How does a small protein grip a helical surface where greasy side chains lie between charges of both signs? This site on DnaK suppressor protein, from Gammaproteobacteria, poses that problem. Leu67 and Phe71 offer a hydrophobic patch, but around them are glutamates and arginines, which are costly to pull away from water.

The target's sequence is: MLTQEQLLAMSEEDYMNDQQLEFFHNLLVNMKQEIREQIETAREEIGKIEYEADELDKASQEEERRLQLRFLDRQTKLLPKIDEALKRIEDGEFGFCEVTGEPITVPRLLARPTATLCAEEKIRQEQQERNYRDN

The starting design is a 90-residue minibinder: MSRMEELVEELEKILDELEEAVKSGKEVDEEKLQKFNDLLKEFFQEIKEGSKNLKFFFSPEFLKYMSIYFKLRRGFHEVKAEVKKREKSQ

A model of the two together, with the target as the first chain:
């Protein structure tokens, strides 16, 4: 199994070879397990309110709860993205931009393993979204 | 080092010490329990205050700190539950 340092040192010719795909597969599987545990822990803690919460006023408690539920929502939505990334490995598509076909790059995938766009395409889409934003 | 990073480091250190005391059957330091509780409240307030900035709220850092918060809170509640059990047994 490659280390992250070894992965970053590999040549362009090795891009998404079997060793690199195995690295990202394991990273995604571990990430999925970690996210599941984070969701379980958060649900348990939110559902088992320690009523020492009378140290907080009602407005503060409502903000706290909203923030906690936002966290749960975001983590829950990440799980299908991880599954989609794992499927892209299976289908031979992982590591390549779904729009341009260009490499997403190892450093970008290390930071965001669920990324499906290269940096150029991501920037282009953000500029288009900014142009169409309702405000 | 950000205040959130400082709090995580201190909270993890104190929780490790509390958990080791529980695991080894030693008396749990009540001053450390109170300090942990105070720092944990401060940590959540830092996350809450930071989340008013939408850039932070939608960042991976928000998710990281919230997951750490819940993990720390769970660990603390487990230590408190064990302390209460020992007080009843005495």
């Amino acid at each position: 199994m490659l280390t992250q340092e070894q992965l970053l040192a590999m040549s362009e010719e090795d891009y998404m070879n079997d060793q690199q795909l195995e690295f990202f597969h394991n990273l995604l599987v571990n990430m999925k397990q970690e996210i599941r545990e984070q969701i379980e822990t958060a649900r348990e803690e939110i559902g088992k309110i320690e009523y020492e919460a009378d140290e907080l006023d009602k407005a503060s408690q409502e903000e706290e709860r909203r923030l906690q539920l936002r966290f749960l929502d975001r983590q829950t939505k990440l799980l299908p993205k991880i599954d989609e990334a794992l499927k892209r490995i299976e289908d031979g598509e992982f590591g390549f931009c779904e729009v341009t076909g260009e490499p997403i790059t190892v450093p970008r995938l290390l930071a965001r393993p669920t990324a499906t766009l290269c940096a150029e395409e991501k920037i282009r889409q953000e500029q288009q979204e900014r142009n169409y934003r309702d405000n | 080092m950000s205040r959130m990073e400082e709090l995580v480091e201190e909270l993890e250190k104190i929780l490790d010490e509390l958990e080791e005391a529980v695991k080894s059957g030693k008396e749990v330091d009540e001053e450390k329990l109170q300090k942990f509780n105070d720092l944990l409240k401060e940590f959540f307030q830092e996350i809450k205050e930071g989340s008013k900035n939408l850039k932070f709220f939608f960042s991976p850092e928000f998710l990281k700190y919230m997951s750490i918060y819940f993990k720390l809170r769970r660990g603390f509640h487990e230590v408190k539950a064990e302390v209460k059990k020992r007080e009843k047994s005495q």

The binder's fourth helix lays Phe62, Leu63, Met66 and Phe70 against the target's Phe71, with further contacts from its second and third helices. At each step, a script makes one or more swaps in the incumbent, the best design so far. Every structure and outcome here comes from a prediction model and its scoring, with nothing measured at the bench. Swapped residues always belong to the binder, and the partners they touch belong to the target.

What happens with tyrosine in place of Lys41 and tryptophan in place of both Phe58 and Phe70? Lys41 has no steady partner, Phe58 makes a backbone hydrogen bond to the target's Arg74, and Phe70 nestles among Ala42, Glu45, Ile46, Gln68 and Phe71.

The variant ranks worse than the start. Trp58 adds packing and Tyr41 only grazes the target, while Trp70 trades Ile46 for Thr41 and the binder shifts. The larger ring at 70 may fit poorly, though any of the swaps could contribute.

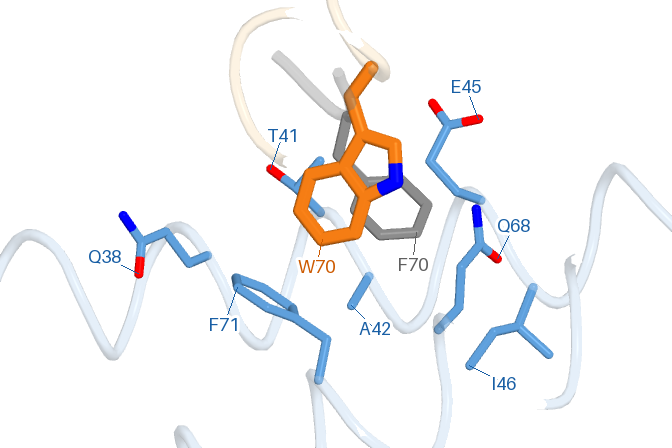
Tryptophan (orange) in place of the binder's Phe70 (gray), with target residues including Ala42, Ile46 and Phe71 in blue. Throughout, dashed lines are the polar contacts of just the one model drawn; the text counts only contacts that most of the models share.

How about isoleucine in place of Lys48 and valine in place of Arg74? The lysine bonds to the target's Ser60 and Glu63, while the arginine engages Thr41, Glu44 and Glu45.

Predicted affinity is far lower, and the model cannot place the binder reliably. Short, branched hydrocarbons probably cannot stand in for these long polar links.

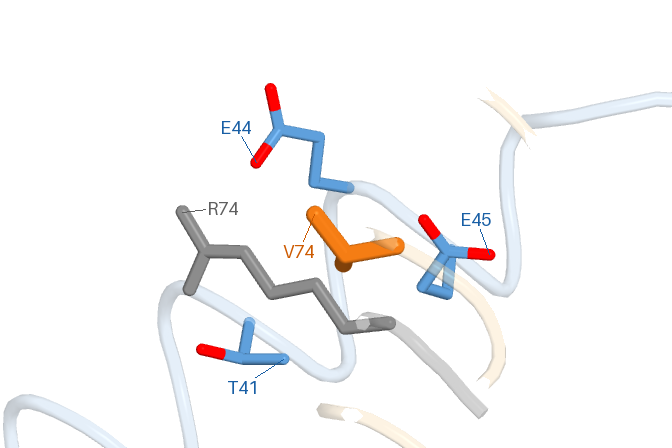
Valine in place of the binder's Arg74, near the target's Thr41, Glu44 and Glu45.

What of lysine in place of Arg73 and tryptophan in place of Arg74? These fourth-helix arginines form salt bridges with the target's Glu45 and Glu44, respectively.

This pair scores far below the incumbent, with no dependable binding geometry. Lysine keeps its position's charge, so suspicion leans toward the tryptophan, but neither swap is tested alone.

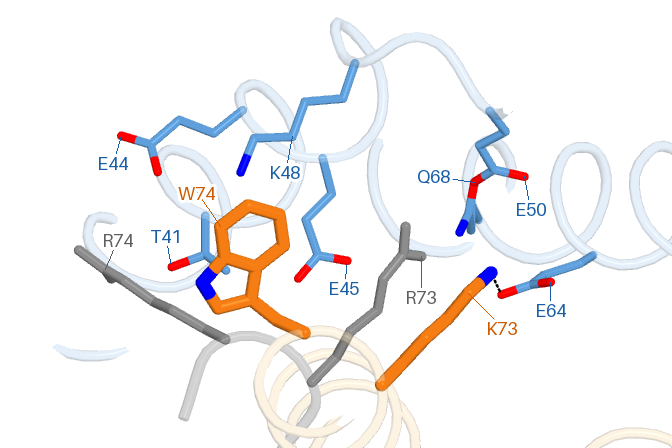
Lysine and tryptophan in place of the binder's Arg73 and Arg74, by the target's Thr41, Glu44 and Glu45.

What does glutamate in place of Phe57 do? This third-helix ring rests on the target's Leu67 and Arg70, and its backbone bonds to the target's Arg74.

The design ranks better and becomes the incumbent. Glu57 keeps the backbone bond and forms salt bridges with Arg66 and Arg70, although the binder's Lys48 loses its bridge to Glu63. An acid likely suits this basic stretch more than a ring does.

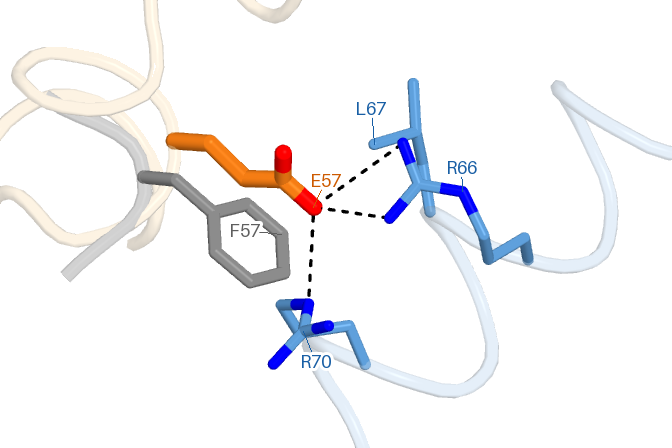
Glutamate in place of Phe57, with the target's Arg66, Leu67 and Arg70.

How does the second helix take methionine in place of Phe44 and alanine in place of Gln45? In the incumbent, Phe44 lies against the target's Glu64 and Gln68, and Gln45 just brushes Glu64.

Predicted affinity is higher, and both swaps carry forward. Met44 touches Glu64, Ala45 has no lasting contact, and the binder's Met66 settles against Leu67. A flexible chain at 44 may let neighboring residues seat more comfortably.

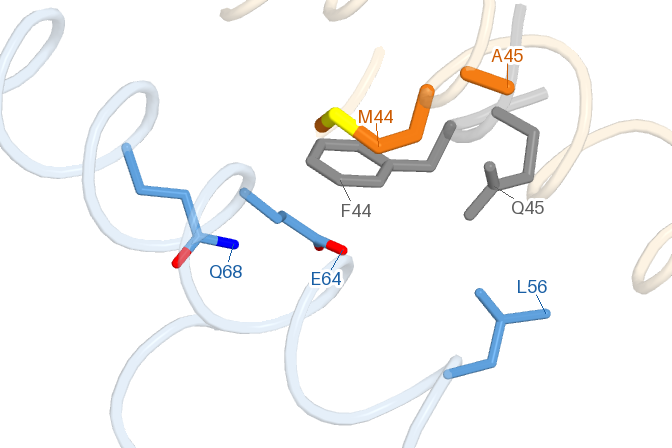
Methionine and alanine in place of Phe44 and Gln45, beside the target's Leu56, Glu64 and Gln68.

What comes of arginine in place of Lys41, a residue with no steady hold on the target?

The score is essentially level, and the incumbent stays. Arg41 only skims the target's Glu52, probably too lightly to matter.

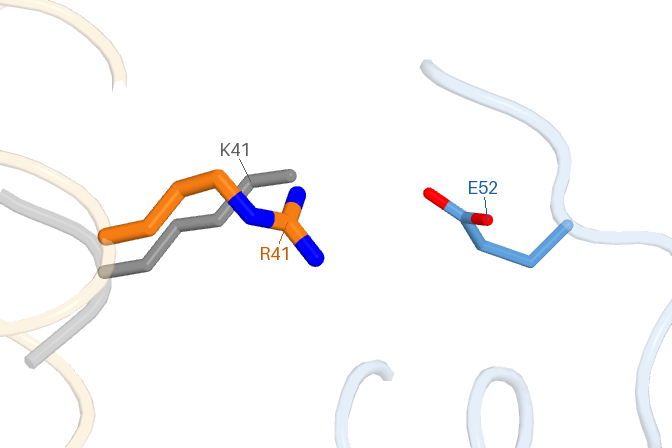
Arginine in place of Lys41, with the target's Glu52.

What follows from valine in place of Ser51 and asparagine in place of Arg73? Ser51 leans on the target's Leu67, while Arg73 holds Glu45 through packing, a salt bridge and a hydrogen bond to its backbone.

The result is far inferior by the score. With no trustworthy complex to inspect, contacts cannot tell us which swap is responsible.

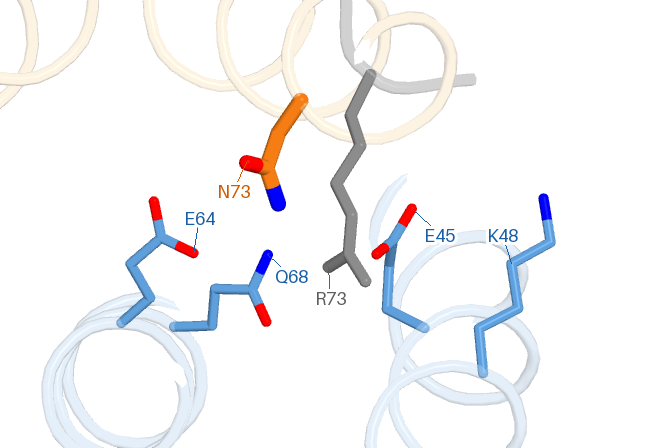
Asparagine in place of Arg73, near the target's Glu45, Lys48, Glu64 and Gln68.

What is the effect of glycine in place of Lys48? The lysine now hydrogen-bonds to the target's Ser60 and stretches along Glu63, Glu64 and Leu67.

It scores below the incumbent. Gly48 retains only a faint touch on Leu67. The lost bonds and packing are the likely cost, and glycine may also loosen the helix.

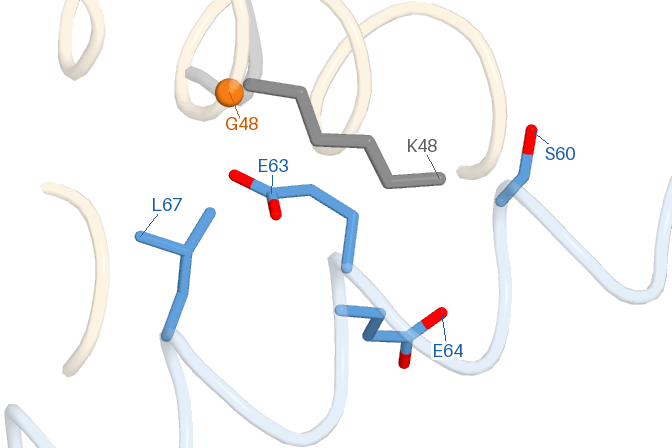
Glycine in place of the binder's Lys48, with the target's Ser60, Glu63, Glu64 and Leu67.

How does the design fare with glycine in place of Tyr69 and phenylalanine in place of Arg73? Tyr69 hydrogen-bonds to the target's Glu64, and Arg73 pairs with Glu45.

It ranks far worse, and the binder's placement becomes uncertain. Removing both polar links to the acidic surface, while putting glycine into a helix, may be more than the interface can absorb.

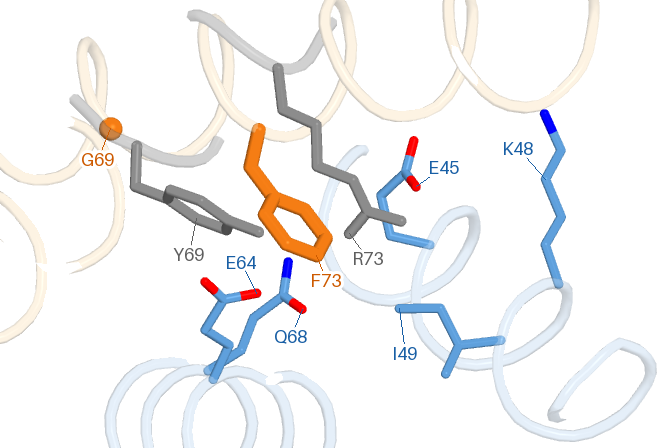
Glycine and phenylalanine in place of Tyr69 and Arg73, by the target's Glu45, Glu64 and Gln68.

And methionine in place of Arg73, the partner of the target's Glu45, with nothing else changed?

Predicted affinity is about the same, so the incumbent keeps its arginine. Met73 still lies against Glu45, without the salt bridge or hydrogen bond. A long, flexible chain may matter more here than charge, and losing that charge seems insufficient to explain the earlier large drops.

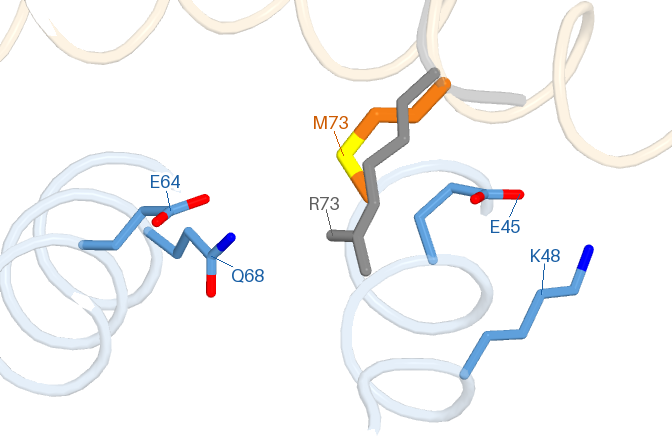
Methionine in place of Arg73, with the target's Glu45, Lys48, Glu64 and Gln68.

What if methionine in place of Arg73 comes with phenylalanine in place of Met44? The outgoing residues contact the target's Glu45 and Glu64, respectively.

This step ranks worse. Met73 again rests on Glu45 and Phe44 spreads over Glu64, Leu67, Gln68 and Phe71, but the binder shifts and its Lys48 loses a hydrogen bond to Ser60. Since Met73 alone is neutral, the ring is the likelier cause, apparently gaining contacts at its neighbors' expense.

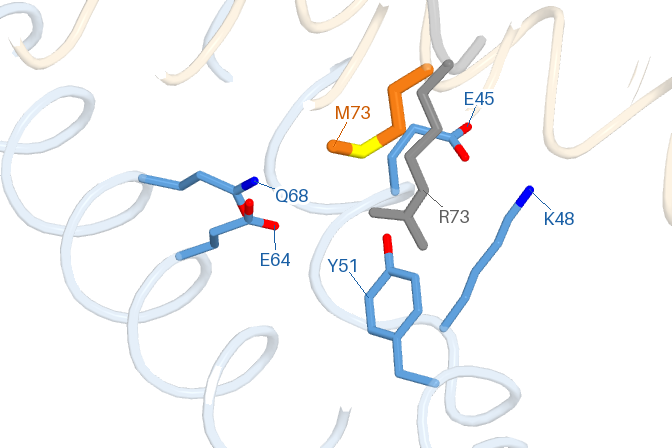
Methionine in place of Arg73, among the target's Glu45, Lys48, Tyr51 and Glu64.

Where do leucine in place of Lys48 and arginine in place of Met66 lead? The lysine bonds to the target's Ser60, and Met66 sits against Leu67, Gln68 and Phe71.

Predicted affinity falls far below the incumbent's, and no convincing arrangement emerges. Leucine cannot make the lysine's side-chain hydrogen bonds, and arginine would bring charge into the hydrophobic patch, so both plausibly hurt.

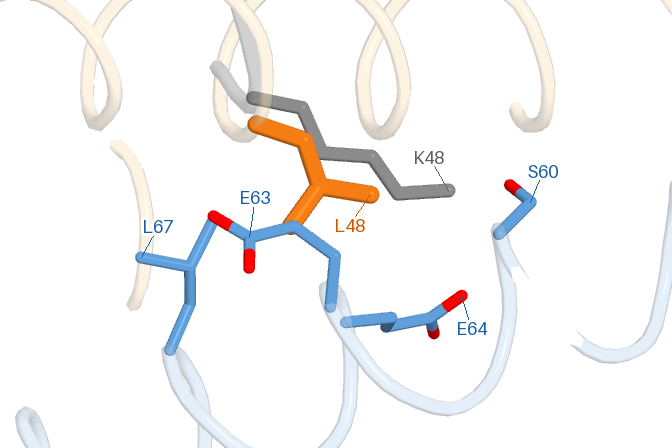
Leucine in place of the binder's Lys48, overlaid on the earlier design's pose beside the target's Ser60, Glu63, Glu64 and Leu67.

What about isoleucine in place of Leu63 and tryptophan in place of Phe70? Leu63 touches the target's Phe71, Arg74 and Gln75, while Phe70 reaches from Phe71 across to Ala42 and Ile46.

By the score, the variant is inferior. Ile63 keeps the same partners, but Trp70 again loses Ile46, which suggests that phenylalanine fits this hollow more closely.

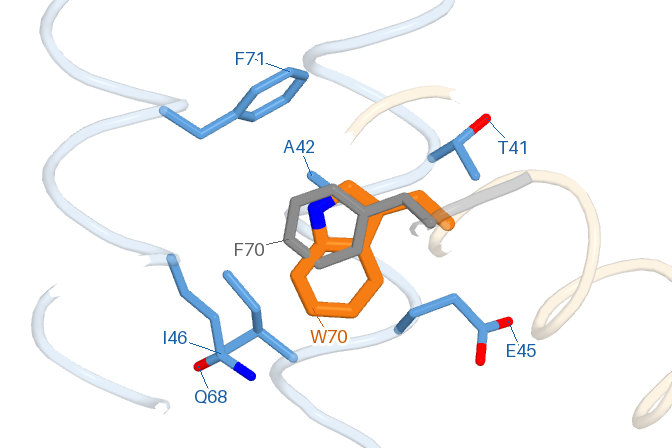
Tryptophan in place of Phe70, among the target's Ala42, Glu45, Ile46, Gln68 and Phe71.

What changes with glutamate in place of Ser51, which rests on the target's Leu67?

Predicted affinity is lower. Glu51 keeps that contact and bridges to Arg70, but the binder's Glu57 loses its bridges to Arg66 and Arg70 and its touch on Leu67. The two acids appear to compete for the same basic patch.

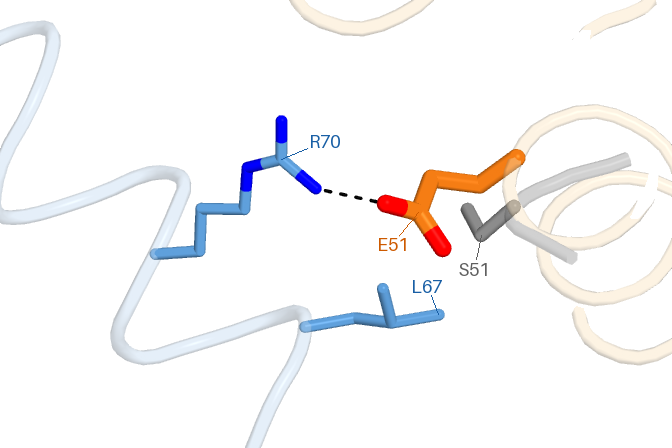
Glutamate in place of Ser51, with the target's Leu67 and Arg70.

How do tryptophan in place of Glu57, arginine in place of Leu63 and glutamine in place of Arg74 play out? Glu57 pairs with the target's Arg66 and Arg70, Leu63 lies on Phe71, and the binder's Arg74 bridges to Glu44.

The trio scores below the incumbent. Trp57 rests on Leu67 and Arg70 without salt bridges, Arg63 puts positive charge beside the target's Arg74, and Gln74 keeps Thr41 and Glu45 but loses Glu44. Poorer charge matching is a reasonable explanation, though the blame cannot be divided.

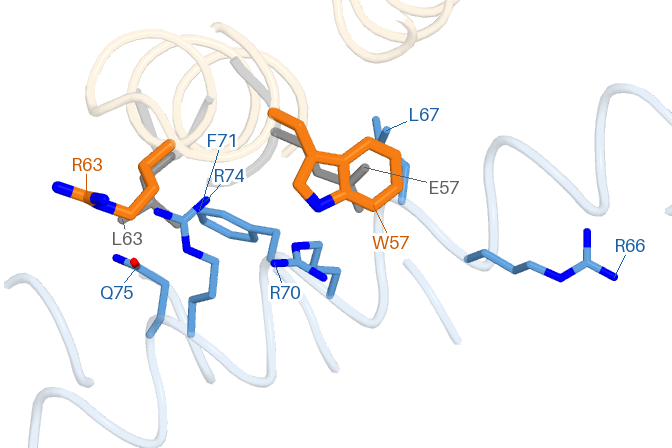
Tryptophan and arginine in place of Glu57 and Leu63, by the target's Arg66, Arg70, Phe71 and Arg74.

What results from aspartate in place of both Phe58 and Pro60, with alanine in place of Ser67? Phe58 leans on the target's Arg70 and makes a backbone bond to its Arg74, which Pro60 scarcely reaches. Ser67 touches Gln38 and Phe71.

The design ranks better, and all three swaps are kept. Asp58 retains the backbone bond and takes over the Arg70 salt bridge from Glu57, which still pairs with Arg66. Asp60 bridges to Arg112, Ala67 keeps serine's partners, and the binder's Arg73 gains a bridge to Glu50. Giving each acid its own arginine probably helps, as may alanine's liking for helices, but no swap is isolated.

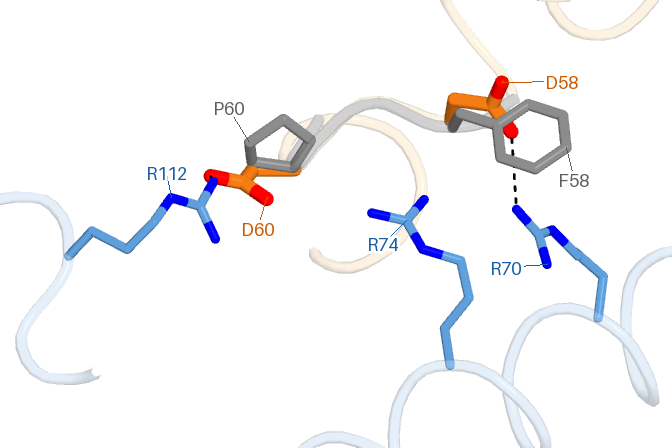
Aspartates in place of Phe58 and Pro60, with the target's Arg70, Arg74 and Arg112.

That design is the best overall and ranks far above the start, with a confidently predicted interface. It carries Met44, Ala45, Glu57, Asp58, Asp60 and Ala67.

Its sequence is: MSRMEELVEELEKILDELEEAVKSGKEVDEEKLQKFNDLLKEFMAEIKEGSKNLKFEDSDEFLKYMAIYFKLRRGFHEVKAEVKKREKSQ

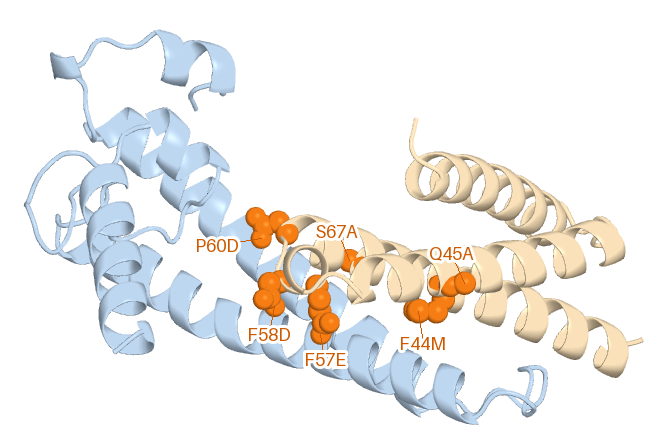
The final complex, with the target pale blue, the binder pale orange and side chains that differ from the start as orange spheres.

So what does this target want? The predictions favor a hydrophobic center with charges matched around it. The binder's Phe62, Leu63, Met66 and Phe70 cover the patch around the target's Leu67 and Phe71, with small residues at 51 and 67 and flexible methionine at 44. Acids at binder positions 57, 58 and 60 meet the target's Arg66, Arg70 and Arg112, while the nearby backbone holds the target's Arg74.

Toward the acidic surface, the predictions favor long or hydrogen-bonding binder side chains: lysine at 48 and, on less direct evidence, tyrosine at 69 and arginine at 74. Position 73 accepts arginine or methionine. They disfavor removing the side chain at 48 or adding a competing acid at 51. Judging from combined swaps, they also argue against phenylalanine at 44, tryptophan at 70 and positive charge at 63 or 66. Here a new contact seems to pay only when the surrounding residues still have partners of their own.